A binder to this site on the DUF503 domain-containing protein from Bacillales had to cover a helix face and a neighboring strand where charged and greasy side chains lay close together. The problem was to bury the leucines and valines without stranding the acids and backbone polar groups between them.

Target sequence: MIIGTMTCHCRVPASTSLKDKRRVIKSVITRIKNRYNVSIAEVDMQDHQQLATIGMGVVANTKKQVERELNFALKVLDGEHELEVLSVDHWVG

Starting nanobody (VHH): QVQLVESGGALVQPGGSLRLSCAASGFTLSDYGTRWYRQAPGKEREWVAGMNNLGDRLSYEDSVKGRFTISRDDARNTVYLQMNSLKPEDTAVYYCNVLTVYNYWGQGTQVTVSS

The two are predicted to dock like this:
Amino acid sequence: MIIGTMTCHCRVPASTSLKDKRRVIKSVITRIKNRYNVSIAEVDMQDHQQLATIGMGVVANTKKQVERELNFALKVLDGEHELEVLSVDHWVG
Amino acid sequence: QVQLVESGGALVQPGGSLRLSCAASGFTLSDYGTRWYRQAPGKEREWVAGMNNLGDRLSYEDSVKGRFTISRDDARNTVYLQMNSLKPEDTAVYYCNVLTVYNYWGQGTQVTVSS
């Protein structure tokens, strides 16, 4: 059993309110949950008007499969028009 | 092996220009989002500019917007940072990175803006 995680440090540059930021974050999380077998949530910066930290986790039989699923989810985040991914931190066990 | 090598850093006067290069080997750059970061002495590494994996979305930190341009040459498997109207505040080691599950970083390239 292999477990992998990724922490994505993001911003919503056009956000003018906490409600605005949370709308964008909820939308992208829902889209990723609907497409991929990943556990995903906002894990830090929940009260920040523009910043968000999104955490993702995957369990699979191989390191390659864990990395593939996390990369797919990251490409969705990176492609989101209202969100900028600034950096990522990754761990695989 | 995945490798990223930054180059092009130099000492320049305020108002000058530099073009940084980040050459990749062991993978295809156009499959990933790319990012430029910088780190000044005694400070944390900060995000500067980014290009998404498709290359159709570019973004910049507010203080460099209008002065810096990120671009990519797929044939050379290289991403660039064109830096114009350089200021002393831009002095830092510059790093490129790709958005992936792998933590690959090069050695960086030093940019110094001083009279």

Residues were numbered sequentially along each chain, not by an antibody scheme. All structures were computed, and every effect came from comparing predicted interfaces rather than from measurement. Each candidate was made from, and compared with, the best design so far, called the parent.

In the starting model, binder R35 in CDR1 formed a salt bridge with target D78 and a hydrogen bond to the backbone of target V85. CDR2 lay against target D78 and E84, framework residues met target R11, L86 and S87, and CDR3 reached across the helix at target E67 and N71.

The first candidate combined L99F, V101P and Y102E in CDR3 and was predicted to be deleterious. In the parent, L99 rested on target V85 and V88, Y102 lay against target E67, and V101 touched target M6, E67, L70, N71 and H90, with backbone hydrogen bonds to the last two. The candidate could not be placed reliably. Proline lacks a backbone NH, and glutamate might repel E67, but no single mutation could be blamed.

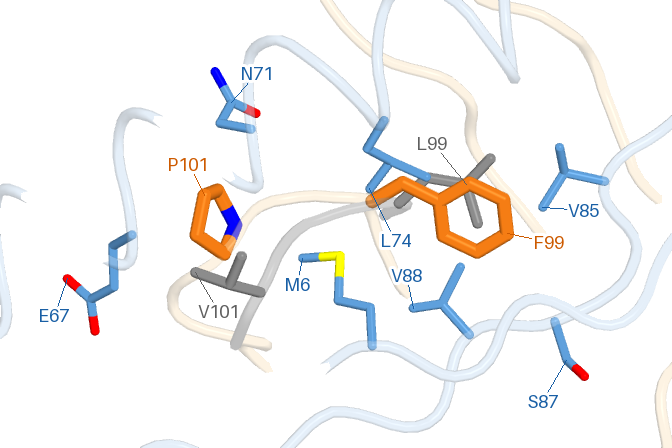
V101P and L99F near target M6, E67, N71, L74, V85, S87 and V88, with old side chains in gray, new ones in orange and target residues in blue. Throughout, dashed lines are the polar contacts of just the one model drawn; the text counts only contacts that most of the models share.

L99I alone was also disfavored by the calculation. No dependable pose emerged to show what replaced the leucine's contacts with target V85 and V88. The two side chains are equally large and hydrophobic, which suggested that shape mattered, since isoleucine branches closer to the backbone.

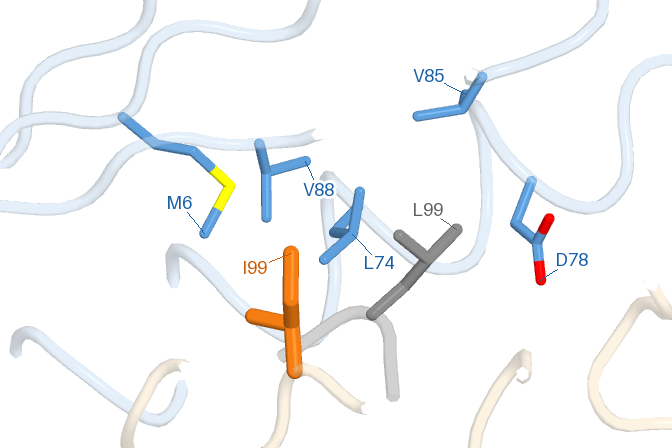
L99I, laid onto the parent's pose, near target M6, L74, D78, V85 and V88.

V101R was predicted to be strongly deleterious. The binding geometry became uncertain, but a long, charged side chain was plausibly a poor match for the space that valine filled beside target M6 and L70, even with acidic E67 nearby.

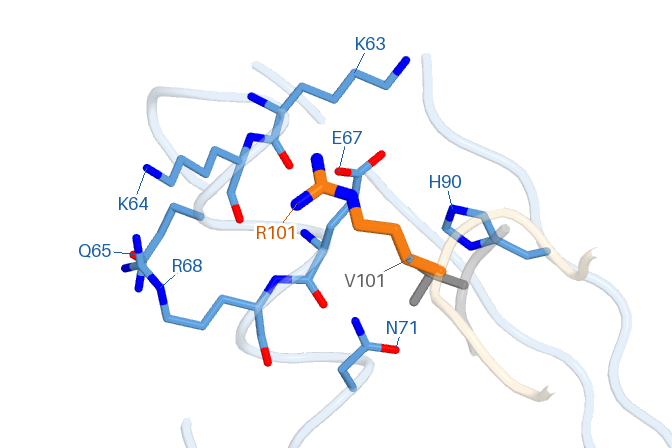
V101R, laid onto the parent's pose, near target K63, K64, Q65, E67, R68, N71 and H90.

The calculation strongly disfavored G33S in CDR1. The glycine only grazed target D78, and the serine version had no trustworthy pose. There may have been no room for a side chain, or the loop may have needed a backbone conformation that glycine adopts easily.

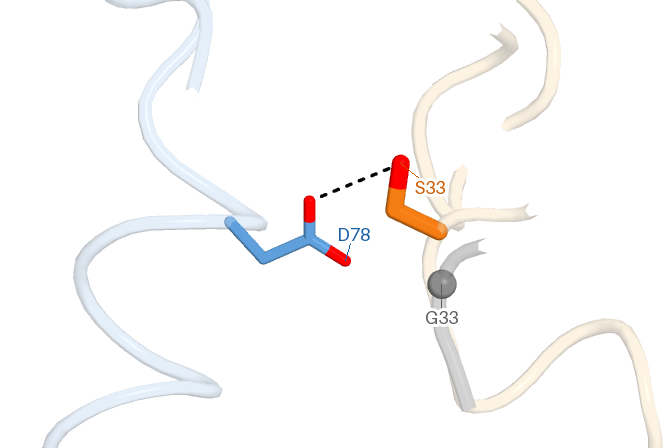
G33S beside target D78.

T100Q in CDR3 was predicted to be neutral, and the parent was retained. Threonine's hydrogen bond to target N71 gave way to glancing contacts with target N71, L74 and V88, while binder N52 lost its contact with target D78. That hydrogen bond therefore appeared dispensable.

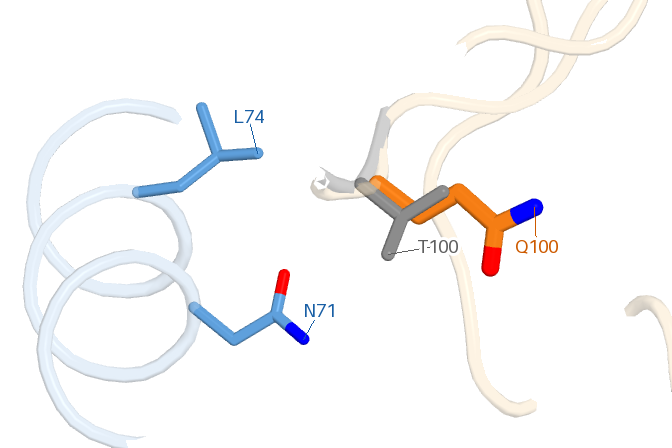
T100Q near target N71 and L74.

For V101I, the predicted effect was deleterious. Isoleucine keeps valine's branching and adds just one carbon, yet the complex could no longer be modelled with confidence. Together with the arginine result, this suggested little spare room among target M6, L70 and N71.

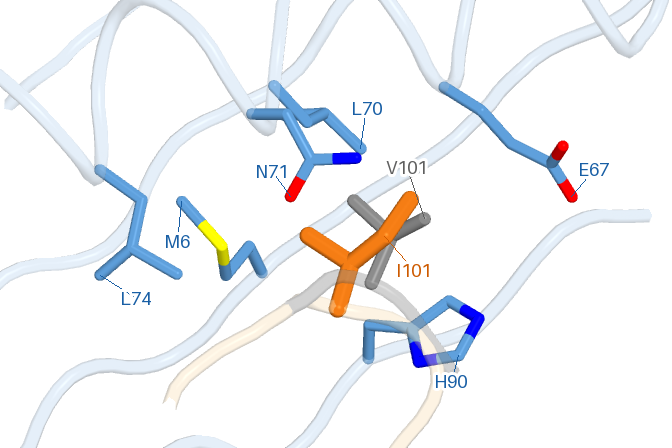
V101I among target M6, E67, L70, N71, L74 and H90.

G33D and R35H in CDR1, joined by N53V in CDR2, were strongly disfavored. All three parent residues met target D78, and the candidate's pose was unreliable. Replacing the salt-bridging arginine with a shorter, mostly uncharged histidine while adding an acid nearby was a likely liability, although the individual effects were unresolved.

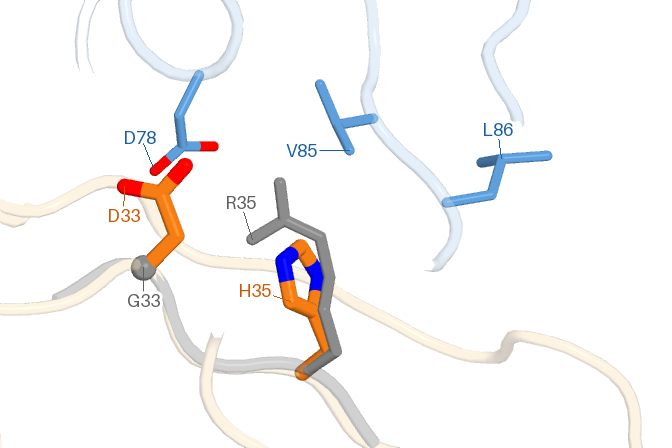
R35H and G33D, laid onto the parent's pose, near target D78, V85 and L86.

N52K in CDR2 came out neutral and was not carried forward. Where asparagine had simply leaned on target D78, lysine added a salt bridge and hydrogen bonds to the backbone of target D78, E80 and L83. However, binder Y37 lost its packing against target S87, and binder W47 and Y60 lost their contacts with target R11. The local gains may have been cancelled by these framework losses.

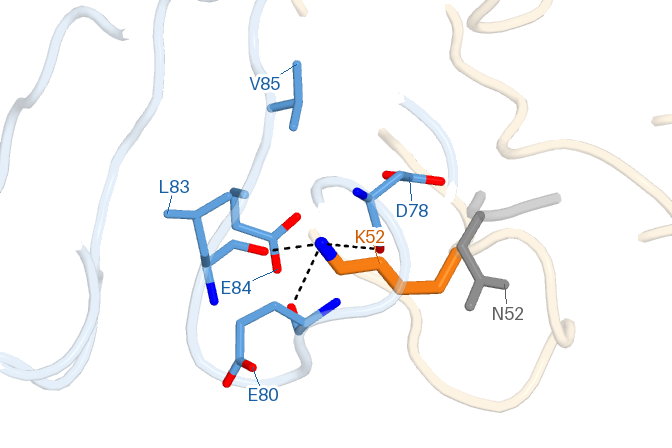
N52K near target D78, E80, L83, E84 and V85.

G55A and S59Y in CDR2, with N103P in CDR3, were predicted to be beneficial, and this candidate became the parent. Position 55 had no persistent target contact before or after, and proline gave up the faint contacts of N103 with target V88 and H90. Tyrosine lay against target E84 as serine had, but offered a broader surface. That surface or a stiffening of the loops could have helped, and the contacts did not distinguish them.

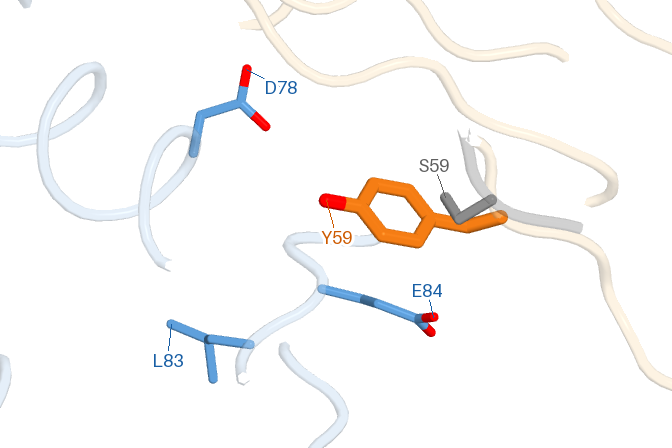
S59Y near target D78, L83 and E84.

Y102L in CDR3 was neutral in the calculation and was not adopted. In the new parent, Y102 made no lasting contact with the target. Leucine settled against target E67, but binder R57 lost a hydrogen bond to the backbone of target H81, leaving no evident net gain.

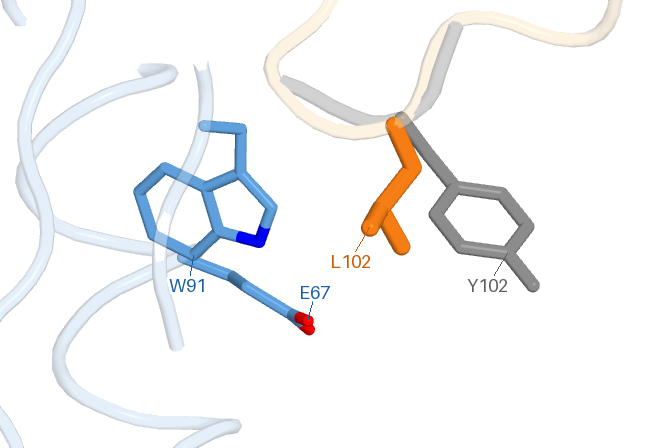
Y102L near target E67 and W91.

The combination of G33D, Y59R and L99I was predicted to be strongly deleterious. In this parent, the G33 backbone formed a hydrogen bond to target D78, Y59 lay on target E84, and L99 touched target L74, D78, V85 and V88. The candidate yielded no credible pose. Substitutions at 33 and 99 had each been disfavored alone, so the result said little about arginine at 59.

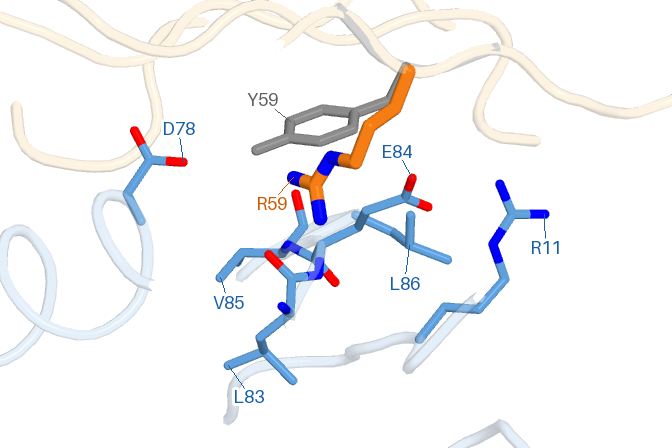
Y59R, laid onto the parent's pose, near target R11, D78, L83, E84, V85 and L86.

N53Y in CDR2 was favored by the calculation and gave the next parent. Asparagine's hydrogen bond to the backbone of target K75 was lost, but the ring spread over target K75, D78 and G79, and the backbone hydrogen bond from position 53 to D78 survived. Binder D31 also gained a backbone hydrogen bond to K75. A flat ring probably suited the surface formed by the lysine's hydrocarbon stem and a glycine, which leaves the helix backbone exposed.

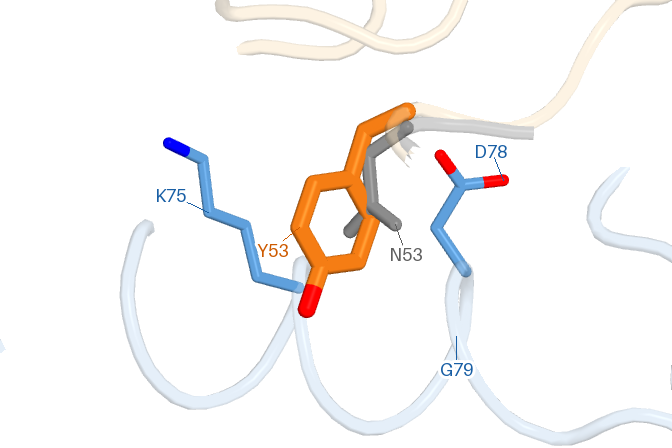
N53Y beside target K75, D78 and G79.

Y59S, L99I and T100Y together were predicted to be neutral, so the parent stood. Serine still touched target E84, isoleucine kept only target V85 of leucine's partners, and tyrosine lay against target N71 instead of hydrogen bonding to it. The contacts did not explain why L99I was tolerated here. Either T100Y or the changed parent might have compensated.

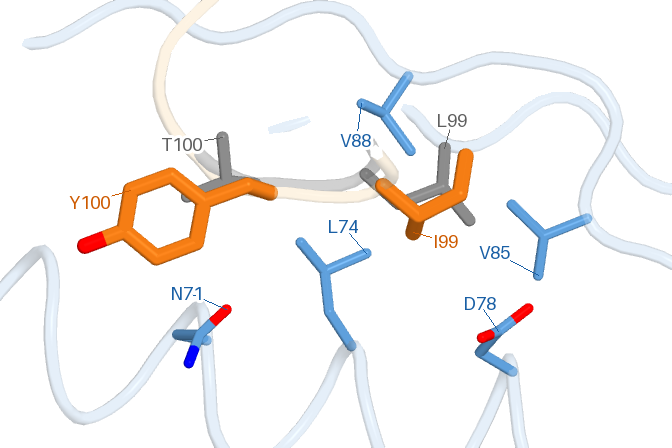
L99I and T100Y near target N71, L74, D78, V85 and V88.

Applied to this parent, Y102L again had a neutral predicted effect and was set aside. The tyrosine now lay against and formed hydrogen bonds with target K63 and E67, whereas leucine only touched E67. Those polar contacts apparently contributed little, perhaps because water could replace them.

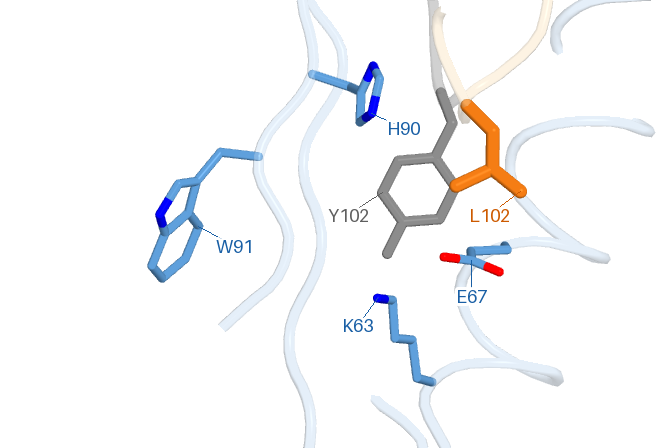
Y102L near target K63, E67, H90 and W91.

Y53L, Y59S and Y102L in combination were strongly disfavored. L53 retained target K75 and D78 but no longer covered G79, S59 still met target E84, and L102 kept only target E67. Binder D31, N52 and R57 lost contacts with target K75, D78 and H81, respectively, and binder K65 approached the like-charged target R11, although binder G33 gained a backbone hydrogen bond to D78. Because Y102L alone had been neutral, suspicion fell on the two CDR2 rings, without singling out either.

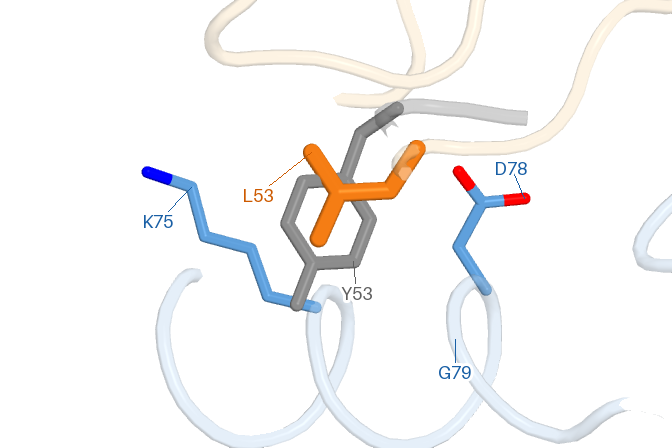
Y53L beside target K75, D78 and G79.

Y59F was predicted to be beneficial and was carried forward. Phenylalanine kept the contact with target E84 and added one with target L86. Removing the hydroxyl may have let the ring sit closer to the leucine without burying a polar group.

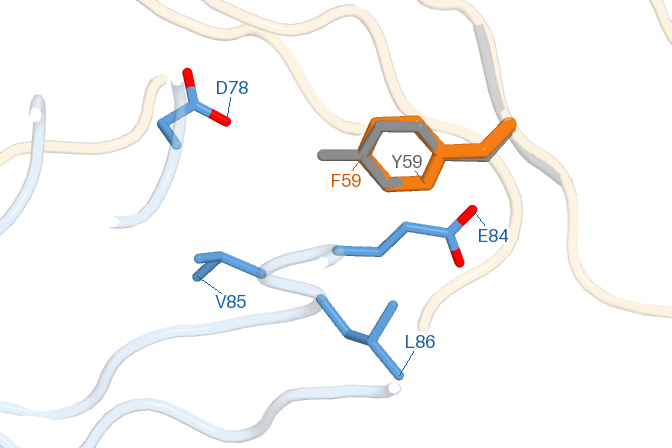
Y59F near target D78, E84, V85 and L86.

The calculation disfavored L99Y. Leucine had touched target L74, D78, V85 and V88, whereas tyrosine kept only V88 and reached toward S87. Binder V101 also lost its backbone hydrogen bond to target N71. The ring seemed unable to take leucine's place between helix and strand, and may have displaced the loop.

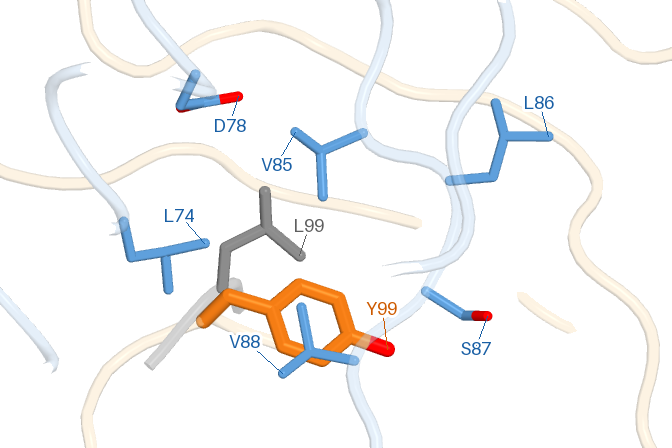
L99Y near target L74, D78, V85, L86, S87 and V88.

F59V was predicted to be strongly deleterious. Valine touched target E84 but not L86, and binder W47 and Y60 both lost target R11. Hydrophobicity alone was evidently insufficient. Since serine had been tolerated in one combination, valine's branched shape may have mattered as well as its shorter reach.

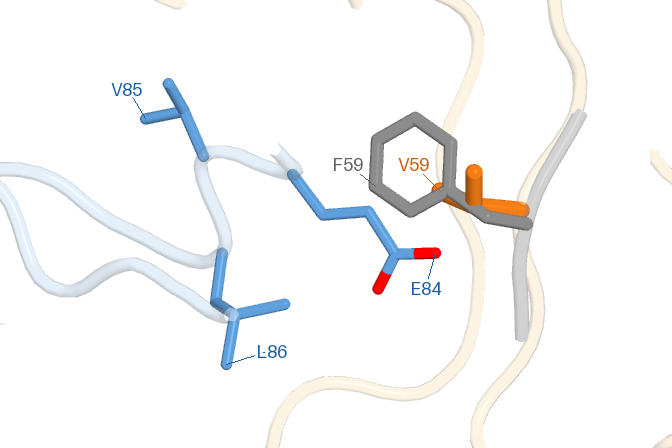
F59V near target E84, V85 and L86.

The best design overall was the Y59F candidate, which carried N53Y, G55A, S59F and N103P relative to the start. The calculation strongly favored it over the starting nanobody, and its interface was modelled with confidence.

Final sequence: QVQLVESGGALVQPGGSLRLSCAASGFTLSDYGTRWYRQAPGKEREWVAGMNYLADRLFYEDSVKGRFTISRDDARNTVYLQMNSLKPEDTAVYYCNVLTVYPYWGQGTQVTVSS

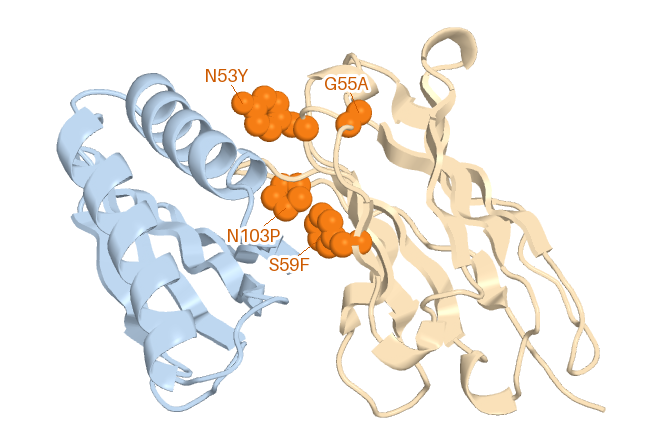
The whole final complex, with the target in pale blue, the binder in pale orange and side chains that differ from the start as orange spheres.

Taken together, the predictions favored a binder that surrounded target D78 and covered the hydrophobic surfaces nearby. In the final model, binder R35 supplied the salt bridge to D78, and binder R57 formed hydrogen bonds to the target backbone at D78, E80 and L83. Binder Y37, W47, Y60 and D62 held the strand side through target L86, S87 and R11. These contacts were modelled, but none of those residues was mutated alone.

The clearest predicted gains came from aromatic rings in CDR2: tyrosine at 53 over target K75 and G79, and phenylalanine at 59 across target E84 and L86. CDR3 was best served by compact aliphatic side chains, with leucine at 99 against target L74, V85 and V88, and valine at 101 against target M6 and L70. Positions 100 and 102 accepted the single substitutions tried, while G55A and N103P were never assessed separately. The predictions argued against a side chain at 33, a residue larger than valine at 101, a ring at 99 and valine at 59, and they gave no reward for extra polar contacts at 52 that came at the expense of the framework's hold on the target.